Designing a minibinder against a bAvd family protein

The target was a diversity-generating retroelement protein of the bAvd family, from Hyellaceae.

Target sequence: MQDFTQLKVWQKAHSFTVNLYKMTADFPSEEKFGLTNQIRRASVSIESNLAEGCGRNGDFGRSTFAGNPQITPSEFSRFVDLAQGSAYEVRCQLFIARDLGYLSVDKFDLLVGKIDEISRMMIAFQKKLKADS

Starting minibinder: MSREEEAVEFVERMLARIEDPEVRAKAESRLARIKAGQVESFAKELGDLALEVVLNLDDPRPEDLDEAIEFYDALSDQ

Computed backbone of the complex, before any changes:
Amino acid sequence: MQDFTQLKVWQKAHSFTVNLYKMTADFPSEEKFGLTNQIRRASVSIESNLAEGCGRNGDFGRSTFAGNPQITPSEFSRFVDLAQGSAYEVRCQLFIARDLGYLSVDKFDLLVGKIDEISRMMIAFQKKLKADS
Amino acid sequence: MSREEEAVEFVERMLARIEDPEVRAKAESRLARIKAGQVESFAKELGDLALEVVLNLDDPRPEDLDEAIEFYDALSDQ
């Protein structure tokens, strides 16, 4: 069964993305194609990479990313690496939003806390995948 | 207290917080086999279990995740 919706780290990343969209809705309109777009795309990339890795790690998954019909635990770890990079990008962009005054300190602290939790979960998950290879 | 004994206690504390009873029962069974020495490597299996239990918490705290990673790394150095 290749159901990324049962993966706890994906669920956390998805919840973060939904909350991020809500918290960036009031960013200035001049950022619509700038910071707002960039941070939302980076956040979506976290959960998308986790879903891609999960979907390709099963016996029945169809490979669409690299043309490979199956993905090993080490290939899944590659997607987790990509997701981690996106999490750091979001983290960087949250500092920009705070320092530009788009996010209150309280909202900034909440979002950074959540992205850091997700990053730690991905570290633990990647160690689990590496142990399986 | 040894690192391994600390890891067992950590796993037991995390197990109590797993909400899904089937997941909790499987993790409890794994820990029981580890404690009984019914595994090939005590340190490896315990470290793997520490990671798995925190990854199955519905509301993990940053320190829970950090502790699991630290136990995994420490037990992997053996």
């Amino acid at each position: 069964m290749q159901d990324f919706t049962q993966l706890k780290v994906w669920q956390k990343a998805h919840s973060f993305t939904v909350n991020l969209y809500k918290m960036t809705a009031d960013f200035p309109s001049e950022e619509k194609f700038g910071l707002t777009n960039q941070i939302r795309r980076a956040s979506v990339s976290i959960e998308s990479n986790l879903a891609e890795g999960c979907g390709r790690n099963g016996d029945f998954g169809r490979s669409t990313f690299a043309g490979n019909p199956q993905i090993t635990p080490s290939e899944f770890s590659r997607f987790v690496d990509l997701a981690q990079g996106s999490a750091y990008e979001v983290r960087c962009q949250l500092f920009i939003a705070r320092d530009l005054g788009y996010l209150s300190v309280d909202k900034f602290d909440l979002l950074v806390g959540k992205i850091d939790e997700i990053s730690r979960m991905m570290i633990a998950f990647q160690k689990k995948l590496k142990a399986d290879s | 207290m040894s690192r391994e004994e600390e890891a067992v206690e950590f796993v037991e504390r995390m197990l109590a917080r797993i909400e899904d009873p089937e997941v909790r029962a499987k993790a409890e069974s794994r820990l029981a086999r580890i404690k009984a020495g019914q595994v090939e490597s005590f340190a490896k299996e315990l470290g793997d279990l520490a990671l798995e239990v925190v990854l199955n918490l519905d509301d993990p705290r940053p320190e829970d995740l950090d502790e699991a990673i630290e136990f995994y790394d420490a037990l992997s150095d053996q």

All structures and outcomes described here were computed, and none was measured in an experiment.

The first variant put glutamine in place of the binder's Asp66, and predicted binding was weaker. In helix 4, the aspartate had rested against the target's Arg120 and formed a salt bridge with it. Glutamine can hydrogen bond but has no charge, which may be why the variant found no reliable pose.

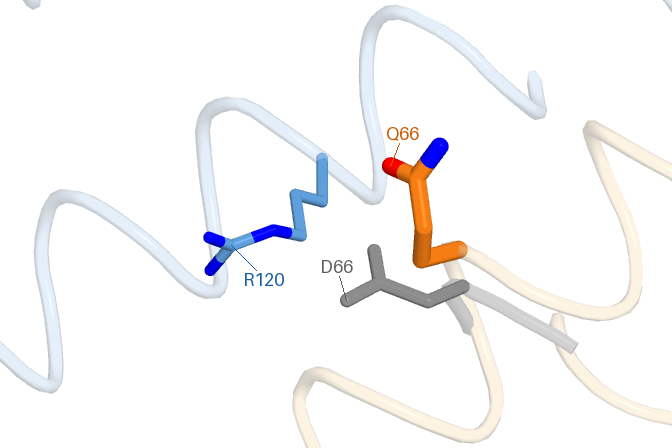
Glutamine in place of Asp66 beside Arg120, with the old side chain gray, the new one orange and the target's residues blue. These views use one predicted model apiece and draw its polar contacts as dashes; the text goes by what most predictions agree on, which may be fewer bonds.

With glutamine in place of Lys44, in binder helix 3, predicted affinity was essentially unchanged. The lysine had only grazed the target's Ala131 and the glutamine made no lasting contact, so little seemed to depend on this position. The mutation was not kept.

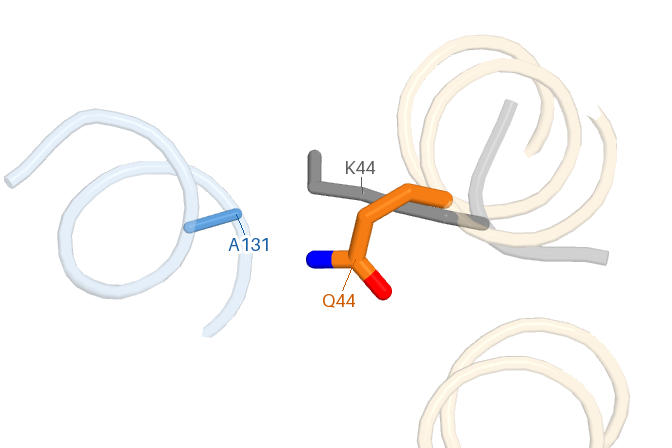
Glutamine in place of Lys44, near the target's Ala131.

Serine in place of Ile18, glycine in place of Leu51 and serine in place of Asn56 were together computed to be unfavorable, and the binder's placement became uncertain. Ile18 lay in a loop off the interface and Asn56 only brushed the target's Lys8, but Leu51, in helix 3, had lain against the target's Ala124, Lys127 and Lys128. Glycine removes that greasy side chain and tends to loosen helices, making it a plausible but unproven cause.

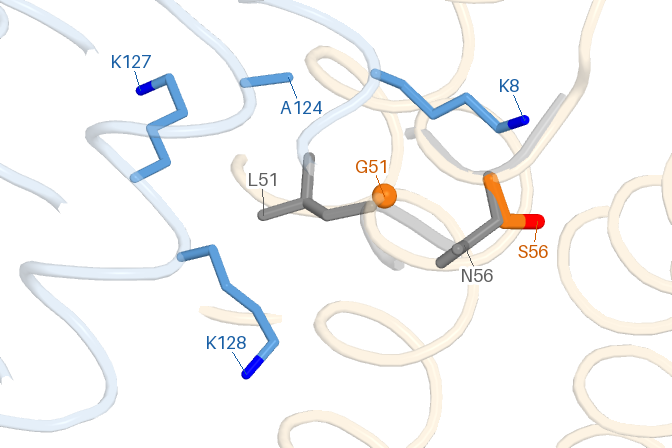
Glycine in place of Leu51 and serine in place of Asn56, overlaid on the earlier pose with the target's Lys8, Ala124, Lys127 and Lys128.

Tyrosine in place of Asp66 was predicted to impair binding. An aromatic ring can stack against arginine, but it cannot replace the salt bridge to the target's Arg120, and no dependable pose emerged.

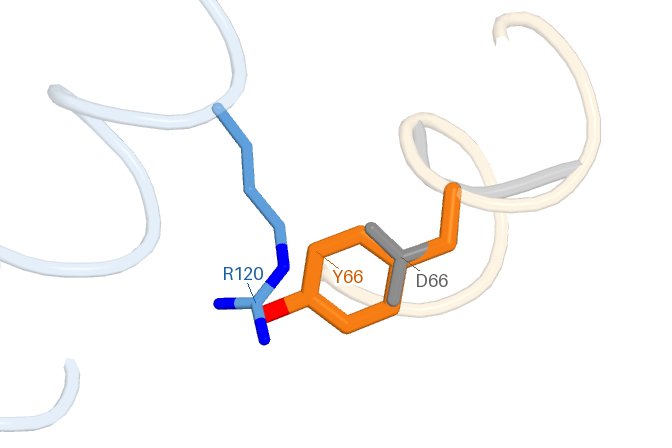
Tyrosine in place of Asp66, overlaid on the earlier pose with the target's Arg120.

Glutamate in place of Asp58, in the loop between binder helices 3 and 4, left predicted binding about the same. The longer acid preserved both the salt bridge to the target's Lys8 and the backbone hydrogen bond to its Lys12. Elsewhere, the binder's Asp48 came close to the similarly charged Asp132 of the target. The starting design remained the best design so far.

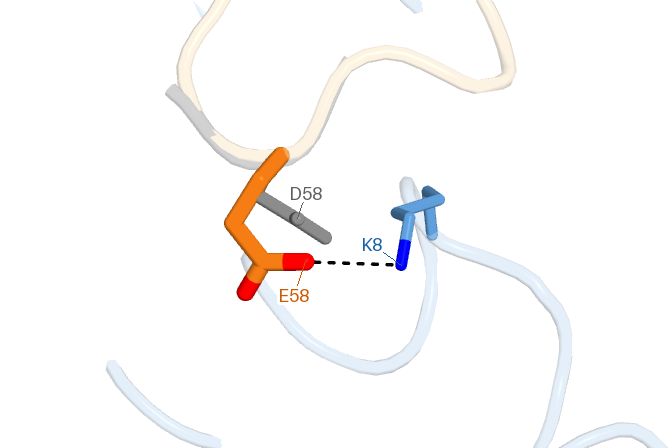
Glutamate in place of Asp58, with the target's Lys8.

Predicted affinity decreased with tryptophan in place of Asp66, which left the complex poorly defined. Glutamine, tyrosine and tryptophan differ widely in shape, yet each had fared worse here. Their shared lack of a negative charge for the target's Arg120 was the simplest explanation.

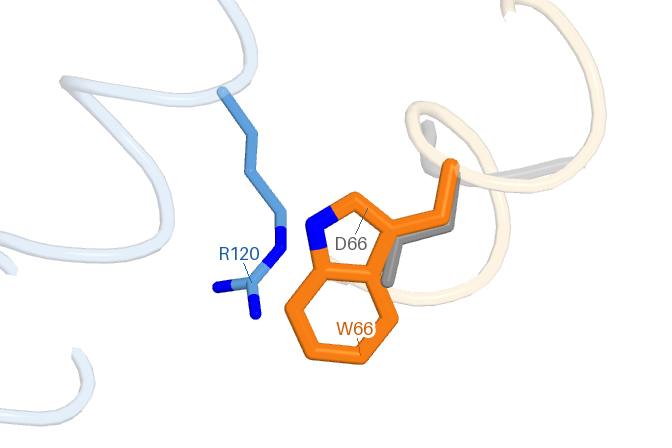
Tryptophan in place of Asp66, overlaid on the earlier pose with the target's Arg120.

The next variant combined tyrosine in place of Asp58, tryptophan in place of Asp66 and methionine in place of Ile69. Its predicted binding was weaker, with no trustworthy pose. It gave up the acids paired with the target's Lys8 and Arg120, and changed the helix 4 residue nestled against the target's Ile123, Ala124 and Lys127. Since the tryptophan had been unfavorable alone, this said little about the other two mutations.

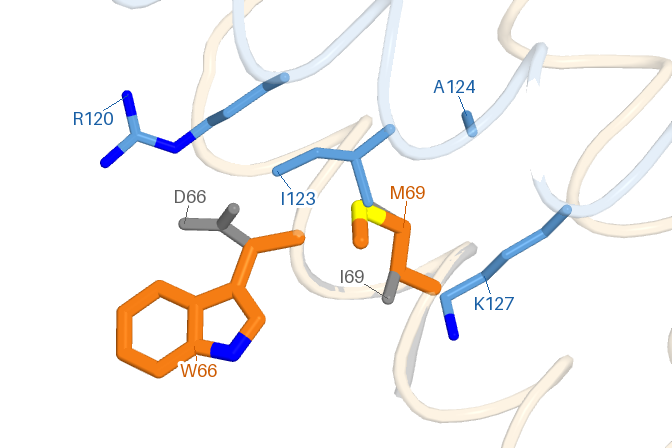
Methionine in place of Ile69 and tryptophan in place of Asp66, overlaid on the earlier pose with the target's Arg120, Ile123, Ala124 and Lys127.

Asparagine in place of Leu51, isoleucine in place of Glu52 and valine in place of Ile69 were predicted to impair binding, and the binder had no clear position. Leu51 and Ile69 had both covered the target's Ala124 and Lys127, while Glu52 leaned on its Lys128. A polar group at 51 and a shorter side chain at 69 may have thinned the hydrophobic contact, though losing an acid beside a lysine could also have mattered.

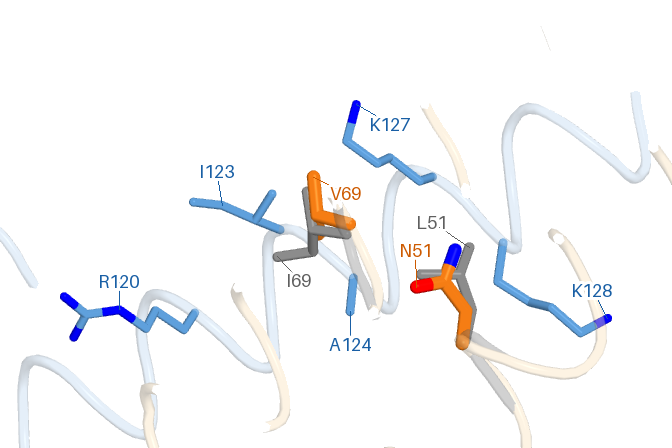
Valine in place of Ile69 and asparagine in place of Leu51, overlaid on the earlier pose with target residues including Ile123, Ala124, Lys127 and Lys128.

Tyrosine in place of Asp58, tryptophan in place of Tyr72 and asparagine in place of Asp73 made a set that was computed to be unfavorable. In helix 4, Tyr72 had lain along the target's Lys127 while Asp73 paired with its charge. The variant removed that salt bridge and the one to the target's Lys8, and enlarged the ring. Any of these could explain why it did not dock convincingly.

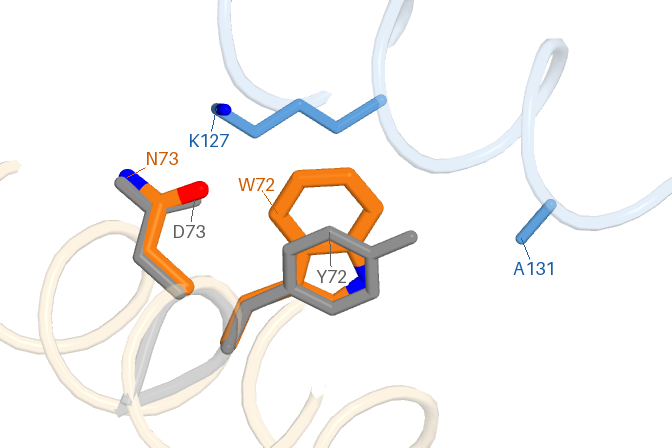
Tryptophan in place of Tyr72 and asparagine in place of Asp73, overlaid on the earlier pose with the target's Lys127 and Ala131.

With serine in place of Leu55, leucine in place of Pro62 and valine in place of Leu65, predicted affinity decreased and the pose was doubtful. Leu55, in helix 3, had covered the target's Met121, Ala124 and Phe125. In helix 4, Pro62 had touched the target's Arg120, and Leu65 its Arg120 and Met121. Shrinking both leucines probably exposed nonpolar surface, but the three effects could not be separated.

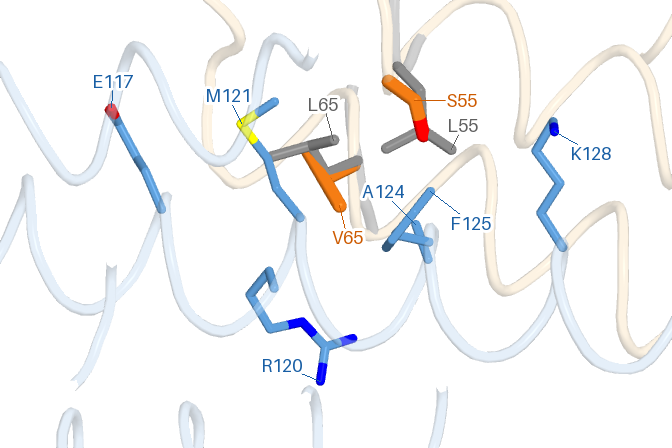
Serine in place of Leu55 and valine in place of Leu65, with target residues including Arg120, Met121, Ala124 and Phe125.

Glutamine in place of Leu55, on its own, gave weaker predicted binding and no settled pose. Glutamine is close to leucine in size, but its amide is a poor partner for the target's Met121, Ala124 and Phe125. As with serine, the likely problem was a polar group on a hydrophobic patch.

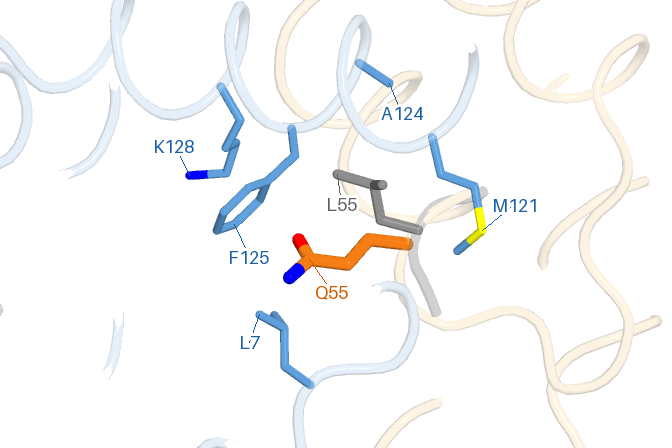
Glutamine in place of Leu55, overlaid on the earlier pose with target residues including Met121, Ala124 and Phe125.

Serine in place of Asp48, in helix 3, was predicted to improve binding greatly. The aspartate had only skimmed the target's Lys128 and Ala131, whereas the serine formed a hydrogen bond to the target's Asp132. A small, neutral hydroxyl can donate a hydrogen bond to an acid that another acid would repel, which probably explains the gain. This became the best design so far.

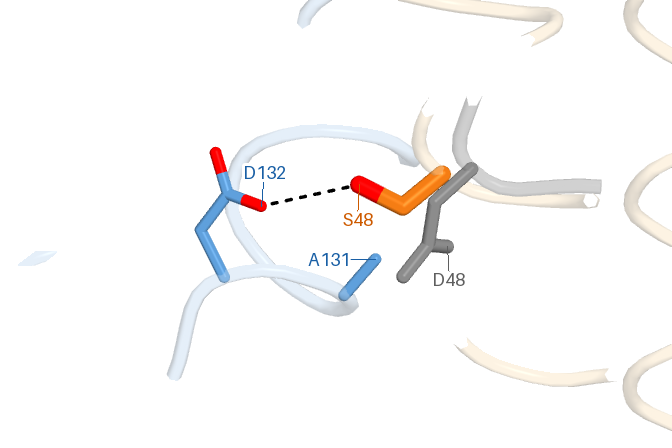
Serine in place of Asp48, with the target's Ala131 and Asp132.

On that background, arginine in place of Ser48, tryptophan in place of Leu51 and glutamine in place of Glu52 made predicted binding far weaker. No credible pose remained. Arginine might in principle pair with the target's Asp132, but it replaced the serine already bonded there. The bulky tryptophan may also have crowded the target's Ala124, Lys127 and Lys128, and the glutamine removed a charge beside that last lysine.

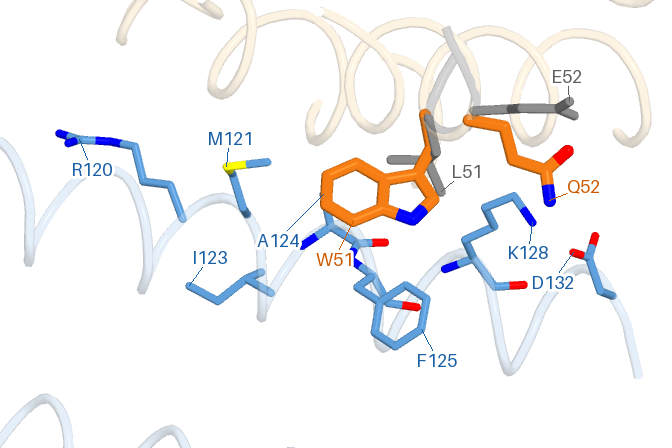
Tryptophan in place of Leu51 and glutamine in place of Glu52, overlaid on the earlier pose with target residues including Ala124, Phe125, Lys128 and Asp132.

Aspartate in place of Asn56, histidine in place of Leu65 and glutamate in place of Asp66 were computed to be strongly unfavorable, leaving the binding mode unresolved. Asn56 had been marginal, near the target's Lys8. Histidine put a polar ring where leucine had met the target's Arg120 and Met121. Glutamate kept the charge at 66 but lengthened its reach, possibly misaligning the salt bridge to Arg120. No single mutation could be blamed.

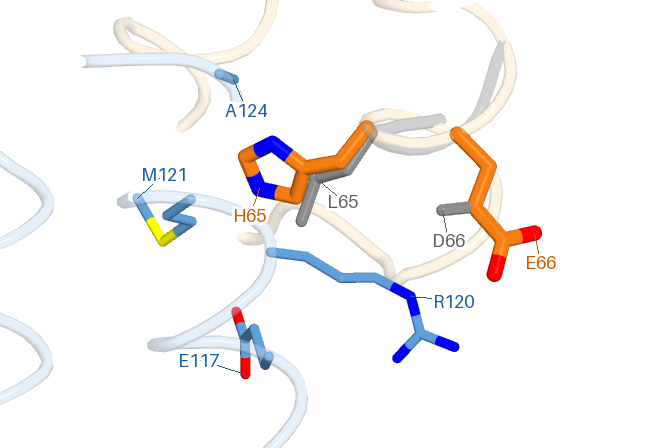
Histidine in place of Leu65 and glutamate in place of Asp66, overlaid on the earlier pose with the target's Glu117, Arg120, Met121 and Ala124.

Predicted affinity decreased sharply with histidine in place of Ser48, tryptophan in place of Asp58 and glutamate in place of Pro60, and the binder could not be placed with certainty. The variant lost both the hydroxyl bonded to the target's Asp132 and the acid paired with its Lys8. Pro60 had lightly touched the target's Lys12, Glu117 and Met121, so a glutamate there may have loosened the loop or been repelled by Glu117.

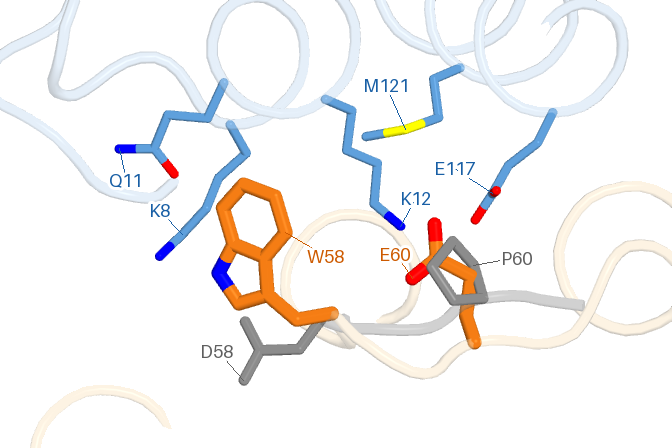
Tryptophan in place of Asp58 and glutamate in place of Pro60, with target residues including Lys8, Lys12, Glu117 and Met121.

Leucine in place of Pro62, this time alone, made predicted binding much stronger. Proline had reached only the target's Arg120, while leucine also lay against its Asp116 and Glu117, presumably using the carbon portions of these charged residues. The neighboring binder loop gained contacts too: Asp59 formed salt bridges with the target's Lys12 and Lys114, and Pro60 settled onto its Met121. The same mutation had appeared in an unfavorable trio, where the loss of Leu55 and Leu65 may have masked it. It now joined Ser48 in the best design so far.

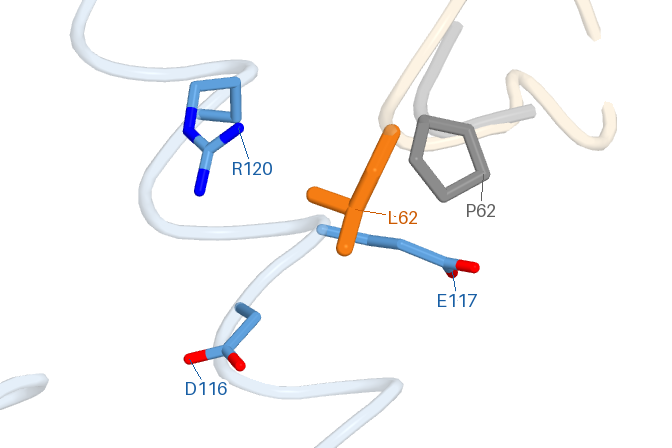
Leucine in place of Pro62, with the target's Asp116, Glu117 and Arg120.

Glutamate in place of Ala16, lysine in place of Arg30 and phenylalanine in place of Tyr72 were together predicted to improve binding, and all were kept. Positions 16 and 30, in helices 1 and 2, had no sustained target contact before or after. Phenylalanine lay against the target's Lys127 and Ala131, as tyrosine had by this stage, so the hydroxyl seemed dispensable. Elsewhere, the binder's Ser48 gained a hydrogen bond and its Glu52 a salt bridge, both to the target's Lys128. The contacts did not reveal which mutation was responsible.

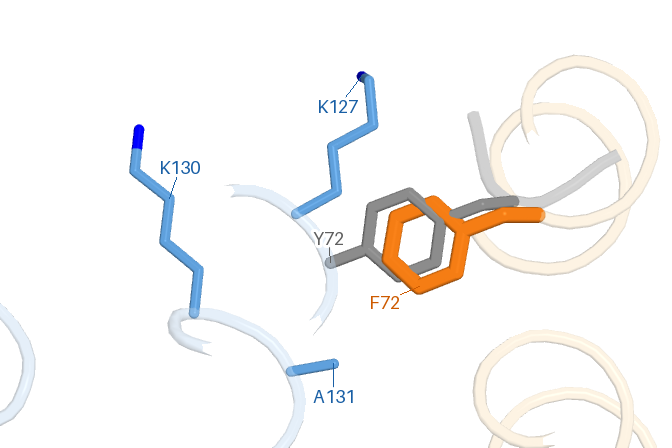
Phenylalanine in place of Tyr72, with the target's Lys127, Lys130 and Ala131.

That variant was the best overall, carrying Glu16, Lys30, Ser48, Leu62 and Phe72. Its interface was modelled with confidence, and its predicted binding was far stronger than that of the starting design.

Final minibinder: MSREEEAVEFVERMLERIEDPEVRAKAESKLARIKAGQVESFAKELGSLALEVVLNLDDPRLEDLDEAIEFFDALSDQ

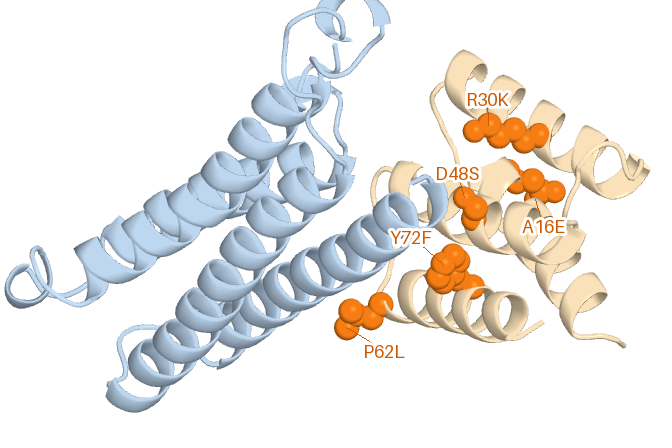
The final complex, with the target pale blue, the binder pale orange and the side chains that differ from the start shown as orange spheres.

For this target, the predictions favor a hydrophobic center on binder helices 3 and 4. Leu51, Leu55, Leu65 and Ile69 covered the target helix from Arg120 to Lys128, including Met121, Ala124 and Phe125. Leucine at 62 extended that cover to the target's Asp116 and Glu117, and an aromatic ring at 72 met its Lys127 and Ala131.

Around the center, they favor acids facing the target's basic residues: binder Asp66 for Arg120, Asp73 for Lys127, Glu52 for Lys128, Asp59 for Lys12 and Lys114, and either aspartate or glutamate at 58 for Lys8. Binder position 48, next to the target's Asp132, did best with a small, neutral hydrogen bond donor.

The clearest things to avoid are an uncharged residue at 66, a polar one at 55 and an acid at 48. Shrinking the other central side chains, or adding bulk at 48, 51 or 58, was also computed to be unfavorable, but only alongside other mutations, so those warnings are less certain.